Interviewer: The starting design is a nanobody against a Toprim domain-containing protein.

The target sequence, possibly a single domain, is: MRRNLLITETTMKGKGSQKQARLERLKNEIVDYVATTPGASAADIVAFLSNERKMRNHGLTTRKVGLFIPRYLSEMINFRLDSSTGKRIYHLAS

The nanobody is: EVQLVESGGGLVQPGGSLRLSCAASDYPVSLLNVGWYRQAPGKGREFVAAISDGGSTYYADSVKGRFTISRDNSKNTVYLQMNSLRAEDTAVYYCAAVRKGYPLELYWGQGTQVTVSS

The two are predicted to dock like this:
């Protein structure tokens, strides 16, 4: 038994799954927006991705984004709380 | 893995110019989203400018018309041309790069100091 299992697992995780590809697109789109938009809220992310990136079929909501970021992007995106609104304001993690 | 090295910082008078360089190694800069961020003492890190892997450019309102981001793929380098510098531009400037795909990766340079002082 050779190291084909590692190559196969990498391929299954990274290349052959439409579900995985959509997950990686969502990660990339969120990071790109946060990287170029100061003061980004979850509502801003939802509006931009749904309208400008044509991702309405993802069914994004502020709650889904608020759960997605810490689950999948915690090493790349952090937030502070806006003292006046209490909303999370996202920024690149340093 | 991508490595980023900033250079070109220094001391300049108000109204002066500097060009910052962000040299990437071990990965083509044309496949990265690259941005400049700055941090003044006692403040958070703020976005300055970015260039996407497709060549689209983005600027913070505070620098539009004065700063220009560009890329030279033959030198694997992103530049920030800073003109009409002001005291409030004083900060450590960091280069950041995002490699899209699987895995998604974020890289930071070490920073270069820009000081605008009369």
């Amino acid at each position: 038994m050779r190291r084909n299992l590692l190559i196969t697992e990498t391929t299954m995780k990274g290349k052959g799954s439409q579900k995985q590809a959509r997950l990686e697109r969502l990660k990339n789109e969120i990071v790109d927006y946060v990287a170029t938009t100061p003061g980004a809220s979850a509502a801003d992310i939802v509006a931009f991705l749904s309208n400008e990136r044509k991702m309405r079929n993802h069914g994004l909501t502020t709650r889904k984004v608020g759960l997605f970021i810490p689950r999948y992007l915690s090493e790349m995106i952090n937030f502070r709380l806006d003292s006046s609104t209490g909303k999370r304001i996202y920024h690149l993690a340093s | 893995e991508v490595q980023l090295v900033e250079s070109g910082g220094g001391l300049v008078q108000p109204g002066g110019s500097l060009r910052l360089s962000c040299a990437a190694s071990d990965y083509p800069v044309s496949l990265l989203n690259v941005g400049w961020y700055r941090q003044a003492p006692g403040k958070g890190r703020e976005f300055v400018a970015a260039i996407s892997d497709g060549g689209s450019t983005y600027y913070a309102d505070s620098v539009k018309g004065r700063f220009t981001i560009s890329r030279d793929n033959s030198k694997n380098t992103v530049y920030l041309q800073m003109n009409s510098l002001r005291a409030e531009d004083t900060a450590v400037y960091y280069c950041a790069a995002v490699r899209k795909g699987y895995p998604l990766e974020l890289y930071w340079g070490q920073g270069t100091q820009v000081t605008v002082s009369s």

How does it sit?

Designer: All structures and binding outcomes here are computed, not measured. Numbering runs sequentially along each chain, without an antibody scheme. The nanobody's CDR3 lies along the target helix carrying E24, K27, N28, V31 and D32, and reaches target M76 and L92. In CDR1, N33 hydrogen-bonds to target D32. Binder F47 and Y58 rest against target T36, while framework Y37 and W108 hydrogen-bond to the target backbone at A35 and A93, respectively.

Interviewer: Consider Y102L, replacing a CDR3 tyrosine that rests on target E24. Does it raise, lower or preserve binding?

Designer: It lowers predicted binding sharply, and no reliable pose emerges. Leucine may lack the flat surface that a ring lays against the glutamate.

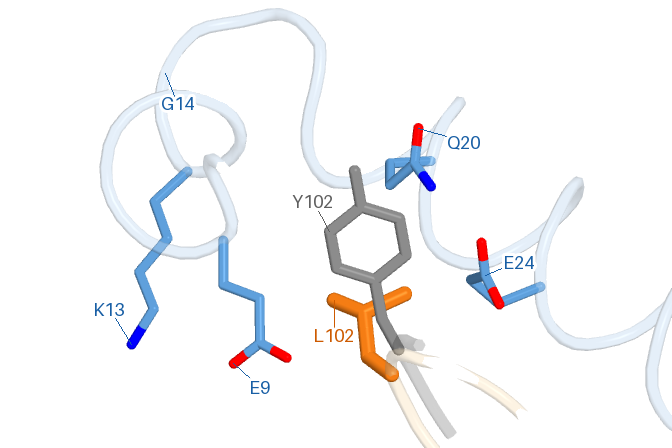
Y102L near target Q20 and E24, with the old side chain gray, the new one orange and target residues blue. Throughout, dashed lines are the polar contacts of just the one model drawn; some don't hold up in repeat predictions, and the text doesn't count them.

Interviewer: If we pair Y102L with L104H, should we expect improvement?

Designer: Besides the ring on target E24, this replaces a CDR3 leucine touching target K27, N28, V31 and M76. Expect a steep decline, with no dependable pose. Y102L does that alone, so the histidine's effect is unclear.

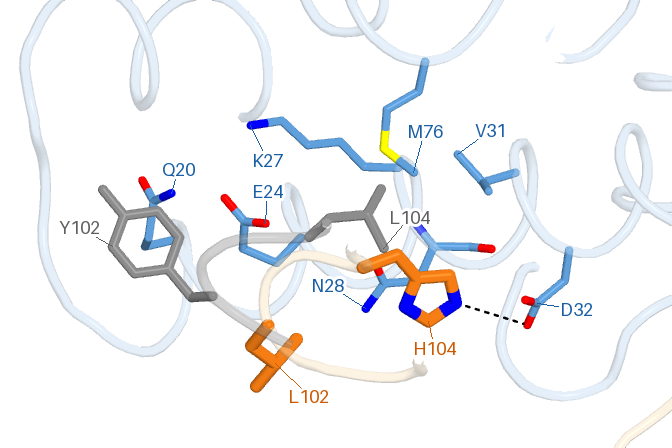
Y102L and L104H near target E24, K27, N28, V31 and M76.

Interviewer: In CDR3, L106 contacts target M76 and L92. Is the L106I variant stronger or weaker than the parent sequence, our best so far?

Designer: Weaker, in the prediction, and its placement is uncertain. Isoleucine is similarly hydrophobic but branches nearer the backbone, so shape probably matters here.

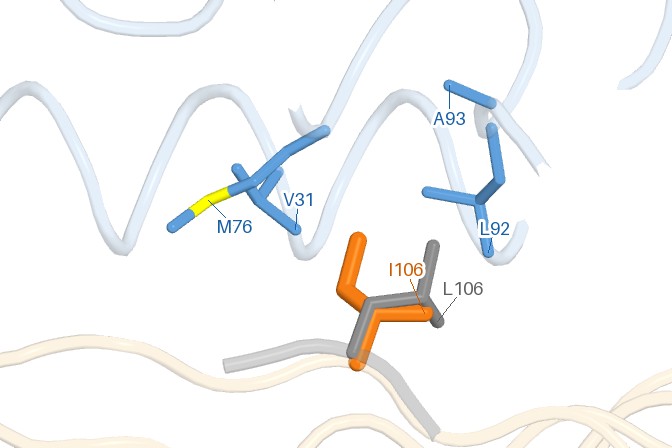
L106I near target M76 and L92.

Interviewer: Consider V98D with G101Y, both in CDR3. V98 touches target V31, and the G101 backbone hydrogen-bonds to target N28. What happens to binding?

Designer: It is predicted to fall a long way, leaving no credible pose. Burying a charge against target V31 could be costly, though the two mutations aren't separated.

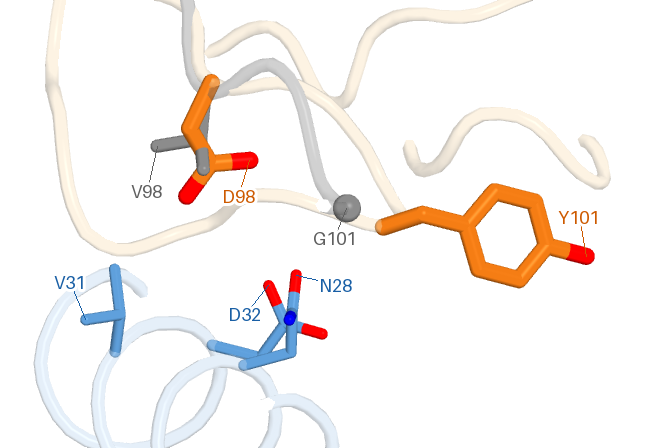
V98D and G101Y laid onto the parent's pose, near target N28, V31 and D32.

Interviewer: Should we expect improvement from G101P with Y102L, changing the residues that meet target N28 and E24?

Designer: No, expect a large decline, without a settled pose. Proline restricts the loop and removes a backbone hydrogen-bond donor, but Y102L could account for the loss by itself.

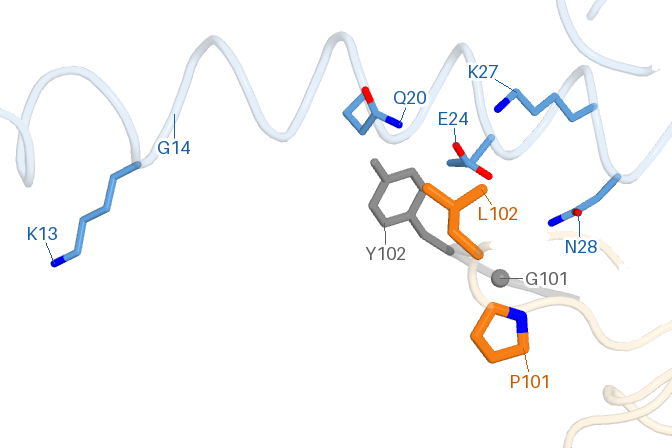
G101P and Y102L near target E24, K27 and N28.

Interviewer: Is G101R alone, at that backbone bond to target N28, stronger or weaker than the parent sequence?

Designer: Weaker, as modelled, with no trustworthy pose to inspect. The loop may benefit from glycine's flexibility, or struggle to accommodate a long, charged side chain.

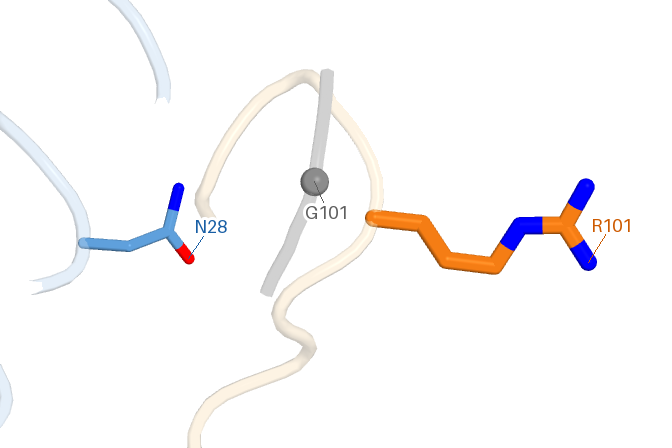
G101R laid onto the parent's pose, near target N28.

Interviewer: Consider K100Q with G101Y. Both CDR3 residues contact target N28, and K100 forms a salt bridge with target D32. Does the pair raise, lower or preserve binding?

Designer: It roughly preserves predicted binding, so the parent sequence stays. The pose shifts: Q100 hydrogen-bonds to target D32, and Y101 lies against target E24 and N28. Meanwhile Y102 leaves target E24, and L104 leaves target V31. The gains and losses may cancel.

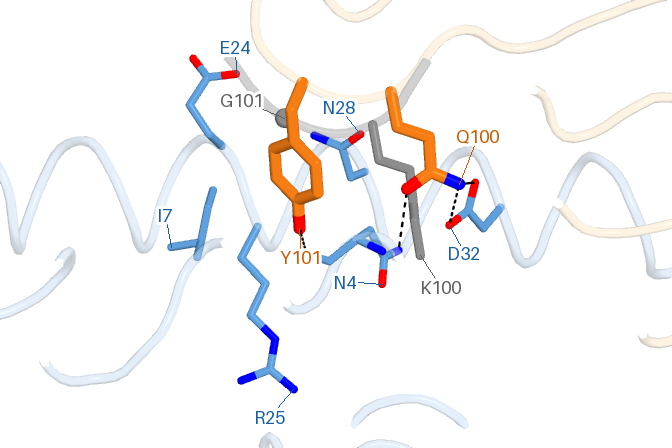
K100Q and G101Y near target E24, N28 and D32.

Interviewer: Y58 in CDR2 leans on target T36, and L104 on target K27, N28, V31 and M76. If we introduce Y58G and L104I, should the binder improve?

Designer: Yes, improvement is expected, and this becomes the parent sequence. G58 only grazes target T36, which binder N33 now contacts. I104 keeps the leucine's partners except target K27. Y37 loses its hydrogen bond, and K100 its salt bridge and its contact with target N28. These changes don't explain the gain, and neither mutation can be credited alone.

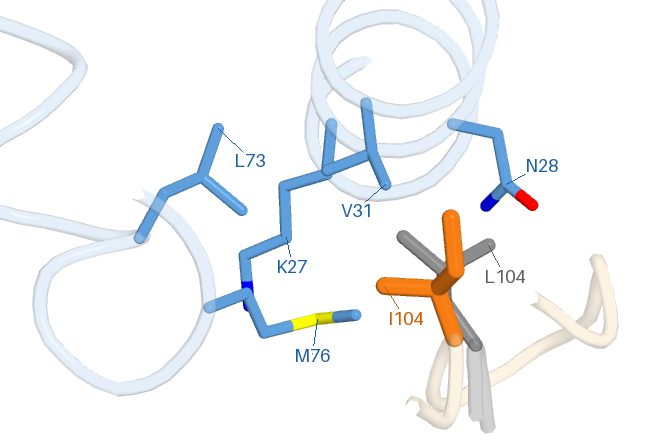
L104I near target K27, N28, V31 and M76.

Interviewer: Now I104 touches target N28, V31 and M76, and L106 target M76 and L92. Is the variant with I104V and L106S stronger or weaker?

Designer: Far weaker, by prediction, and it can't be placed with confidence. Both side chains shrink, and polar serine probably covers the target's hydrophobic patch poorly.

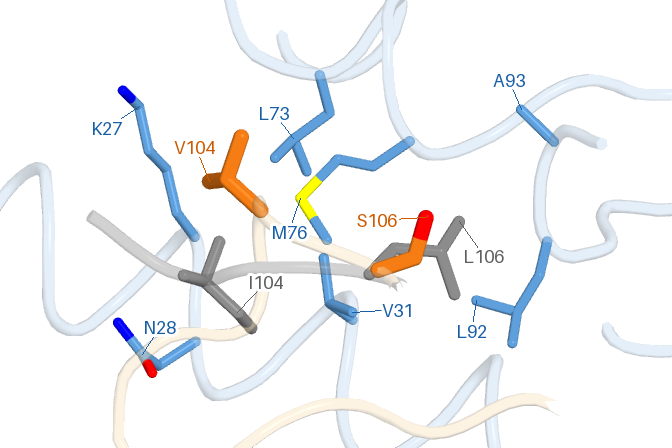
I104V and L106S laid onto the parent's pose, near target V31, M76 and L92.

Interviewer: Consider Y59W with I104S. Y59 in CDR2 just brushes target P38, while I104 meets target N28, V31 and M76. Which way does binding go?

Designer: Predicted binding drops steeply, and no clear pose forms. Losing nonpolar contact at 104 is a plausible cause, although the bulky tryptophan may contribute.

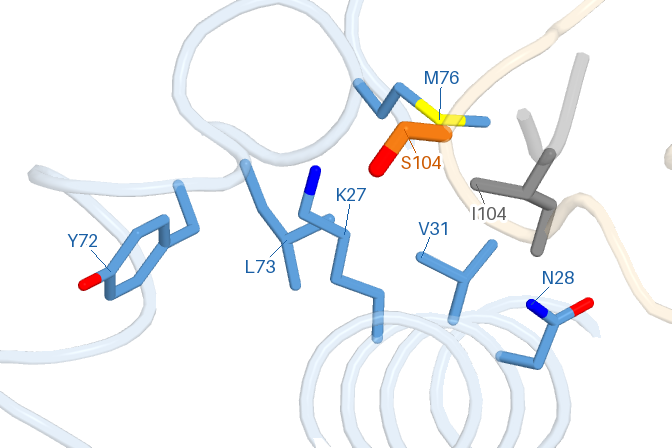
I104S laid onto the parent's pose, near target N28, V31 and M76.

Interviewer: Should we expect a gain from G101Y with I104Q, where both old residues contact target N28 and the isoleucine also reaches target V31 and M76?

Designer: No, expect a large decline, with the placement unresolved. G101Y is tolerated alongside K100Q, so suspicion falls on the polar glutamine at 104, though the backgrounds differ.

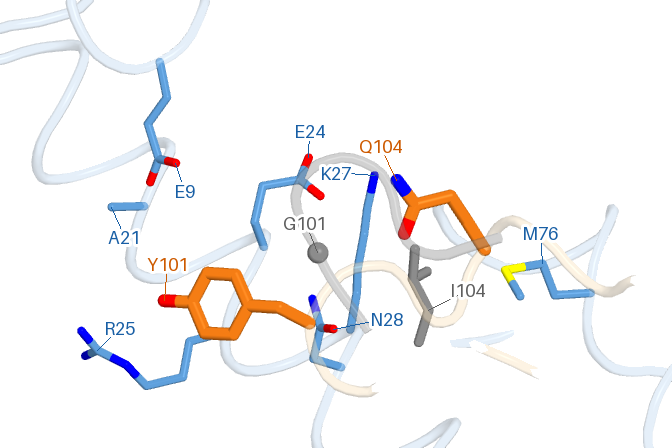
G101Y and I104Q laid onto the parent's pose, near target E24, N28 and M76.

Interviewer: Is I104V alone, facing target N28, V31 and M76, stronger or weaker than the parent sequence?

Designer: Stronger, in the prediction, and it is carried forward. Valine keeps those contacts and adds target K27, perhaps because a smaller hydrophobic group lets the loop settle against the helix. This also points to L106S as the problem in the earlier pair.

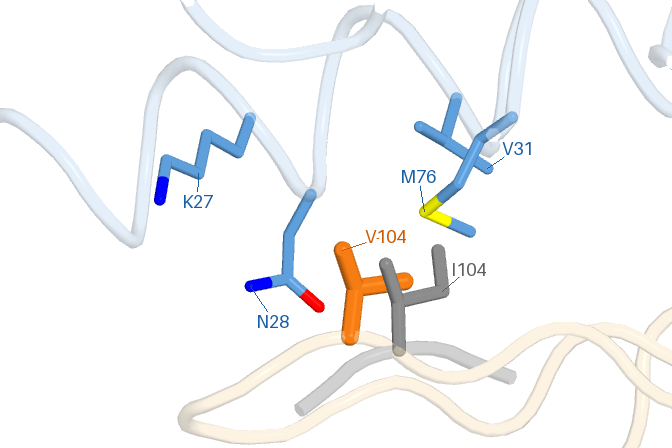
I104V near target K27, N28, V31 and M76.

Interviewer: Consider S52N with Y102F. S52 in CDR2 hardly reaches target T36, and Y102 rests on target E24. Is binding raised, lowered or preserved?

Designer: Raised, as computed, giving a new parent sequence. N52 remains marginal, and F102 keeps a ring on target E24. Binder N33 trades its contact with target T36 for a hydrogen bond to the backbone of target D32. That bond may help, and the tyrosine hydroxyl looks dispensable, but the credit belongs to the pair.

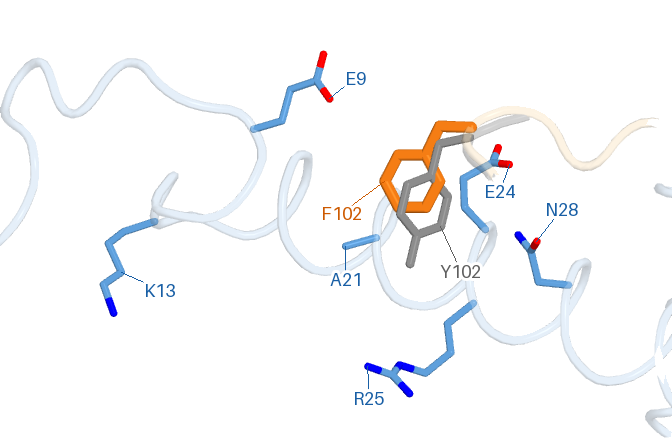
Y102F near target A21, E24 and R25.

Interviewer: F102 sits on target E24, and V104 on target K27, N28, V31 and M76. Should reverting both, with F102Y and V104L, improve the binder?

Designer: No, expect a decline. Both keep their partners, V98 gains target L92, and K100 regains its salt bridge. However, N33 and Y37 lose their bonds to the target backbone, and L106 loses target L92. The larger side chains may disturb the fit elsewhere.

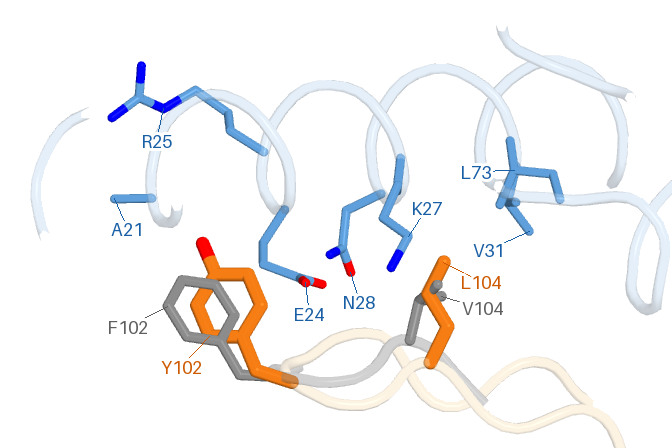
F102Y and V104L near target E24, K27, N28 and V31.

Interviewer: Is L106V, shortening the leucine on target M76 and L92, stronger or weaker than the parent sequence?

Designer: Far weaker, as modelled. Valine still touches both, and W108 gains target L92, but N33 loses its bond to the target backbone and framework R45 leaves target S94. As with isoleucine, branching near the backbone may fit poorly, though the contacts hardly explain so large a drop.

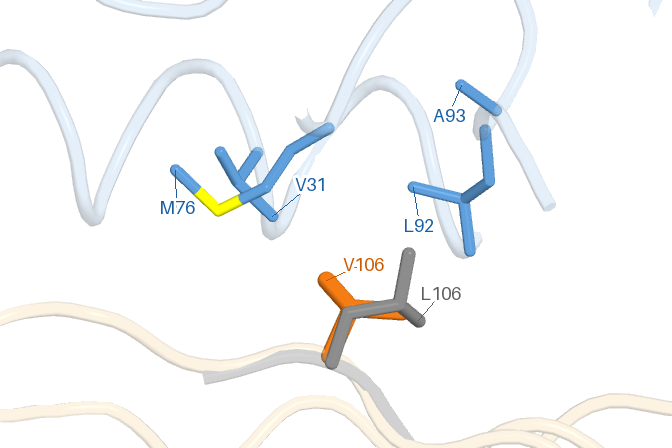
L106V near target V31, M76 and L92.

Interviewer: Consider V34T with K100R. Binder V34, in CDR1, has no lasting target contact, and K100 lies against target D32. How does binding respond?

Designer: It is predicted to fall. R100 touches target N28 and forms salt bridges with target E29 and D32, but approaches the positive target K54, while N33 loses its bond to the target backbone. Those costs may outweigh the bridges, or V34T may unsettle the nanobody itself.

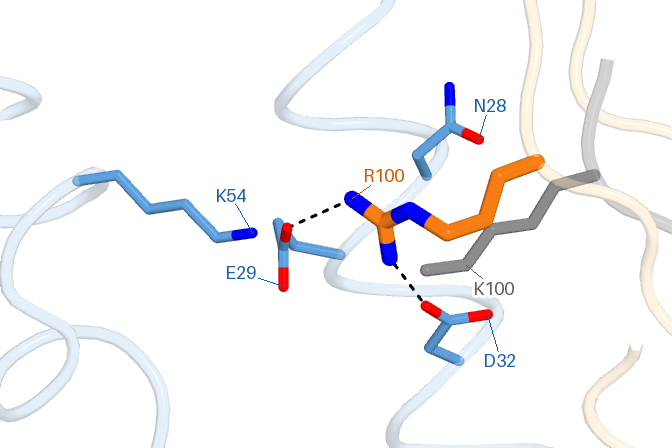
K100R near target N28, E29, D32 and K54.

Interviewer: Should we expect improvement from K100R with E105K? The lysine at 100 meets target D32, and E105 in CDR3 only skims target M76.

Designer: No, expect a decline. The pose shifts, R100 makes the same bridges, K105 stays peripheral, and W108 gains target L92. N33 again loses its bond to the target backbone, a possible shared cost, although neither variant isolates the arginine.

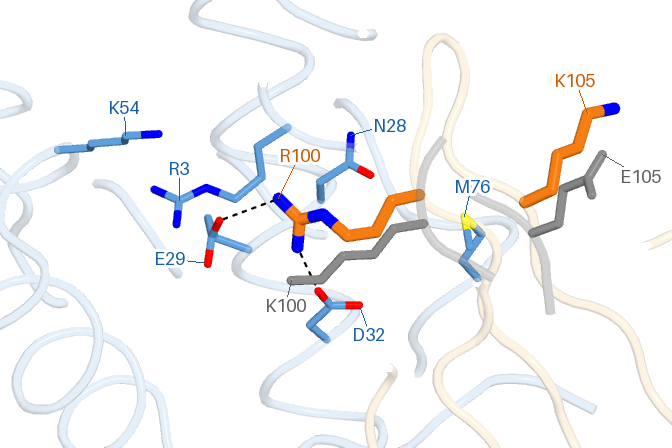
K100R and E105K near target E29, D32 and M76.

Interviewer: N33 hydrogen-bonds to both the side chain and backbone of target D32, while S56 in CDR2 has no persistent contact. Is the variant with N33T and S56N stronger or weaker?

Designer: Neither: it is predicted to be about on par, and the parent sequence stays. T33 keeps only the side-chain bond, and N56 finds no steady partner. So the backbone bond appears dispensable here, and its loss alone probably doesn't explain the earlier declines.

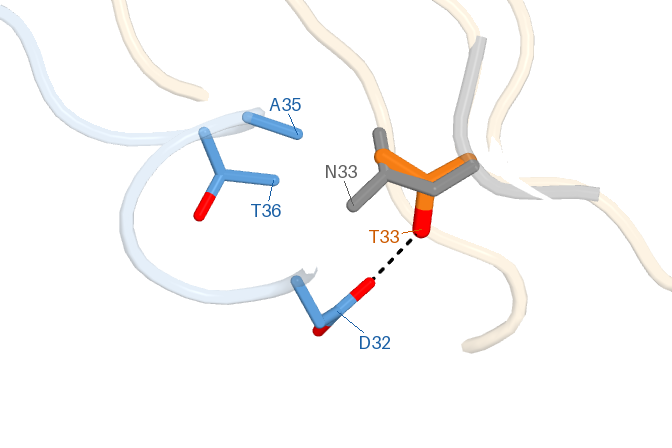
N33T near target D32, A35 and T36.

Interviewer: Which design comes out best overall?

Designer: The one carrying S52N, Y58G, Y102F and L104V. It is predicted to bind far better than the start, with moderate confidence in its interface.

Its sequence is: EVQLVESGGGLVQPGGSLRLSCAASDYPVSLLNVGWYRQAPGKGREFVAAINDGGSTGYADSVKGRFTISRDNSKNTVYLQMNSLRAEDTAVYYCAAVRKGFPVELYWGQGTQVTVSS

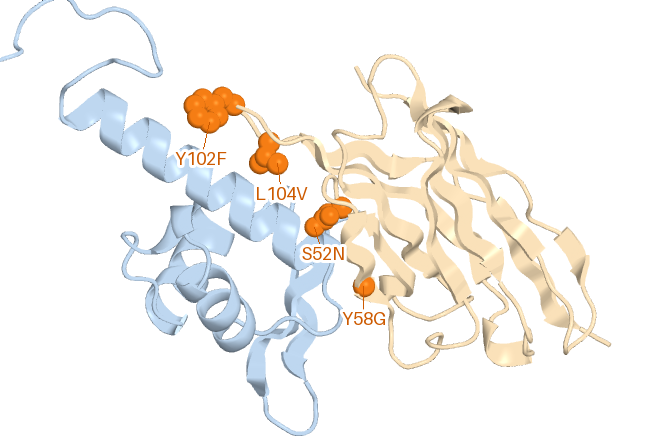
The final complex, with the target pale blue, the binder pale orange and side chains that differ from the start as orange spheres.

Interviewer: What does this target want from a binder?

Designer: The predictions favor a closely fitted, largely hydrophobic CDR3 face: valine at 98 on target V31, an aromatic ring at 102 on target E24, a small nonpolar valine at 104 among target K27, N28, V31 and M76, and leucine at 106 across target M76 and L92. Glycine suits 101, whose backbone bonds to target N28, and a small hydrogen-bonding side chain at 33 suits target D32. Framework Y37, R45, F47 and W108 complete the interface, which needs no ring at 58.

They disfavor leucine at 102, arginine at 101, and isoleucine or valine at 106. Polar residues at 104 or 106, aspartate at 98 and arginine at 100 also look unfavorable, though that evidence comes from paired mutations. Overall, they favor the right side-chain shape over added salt bridges.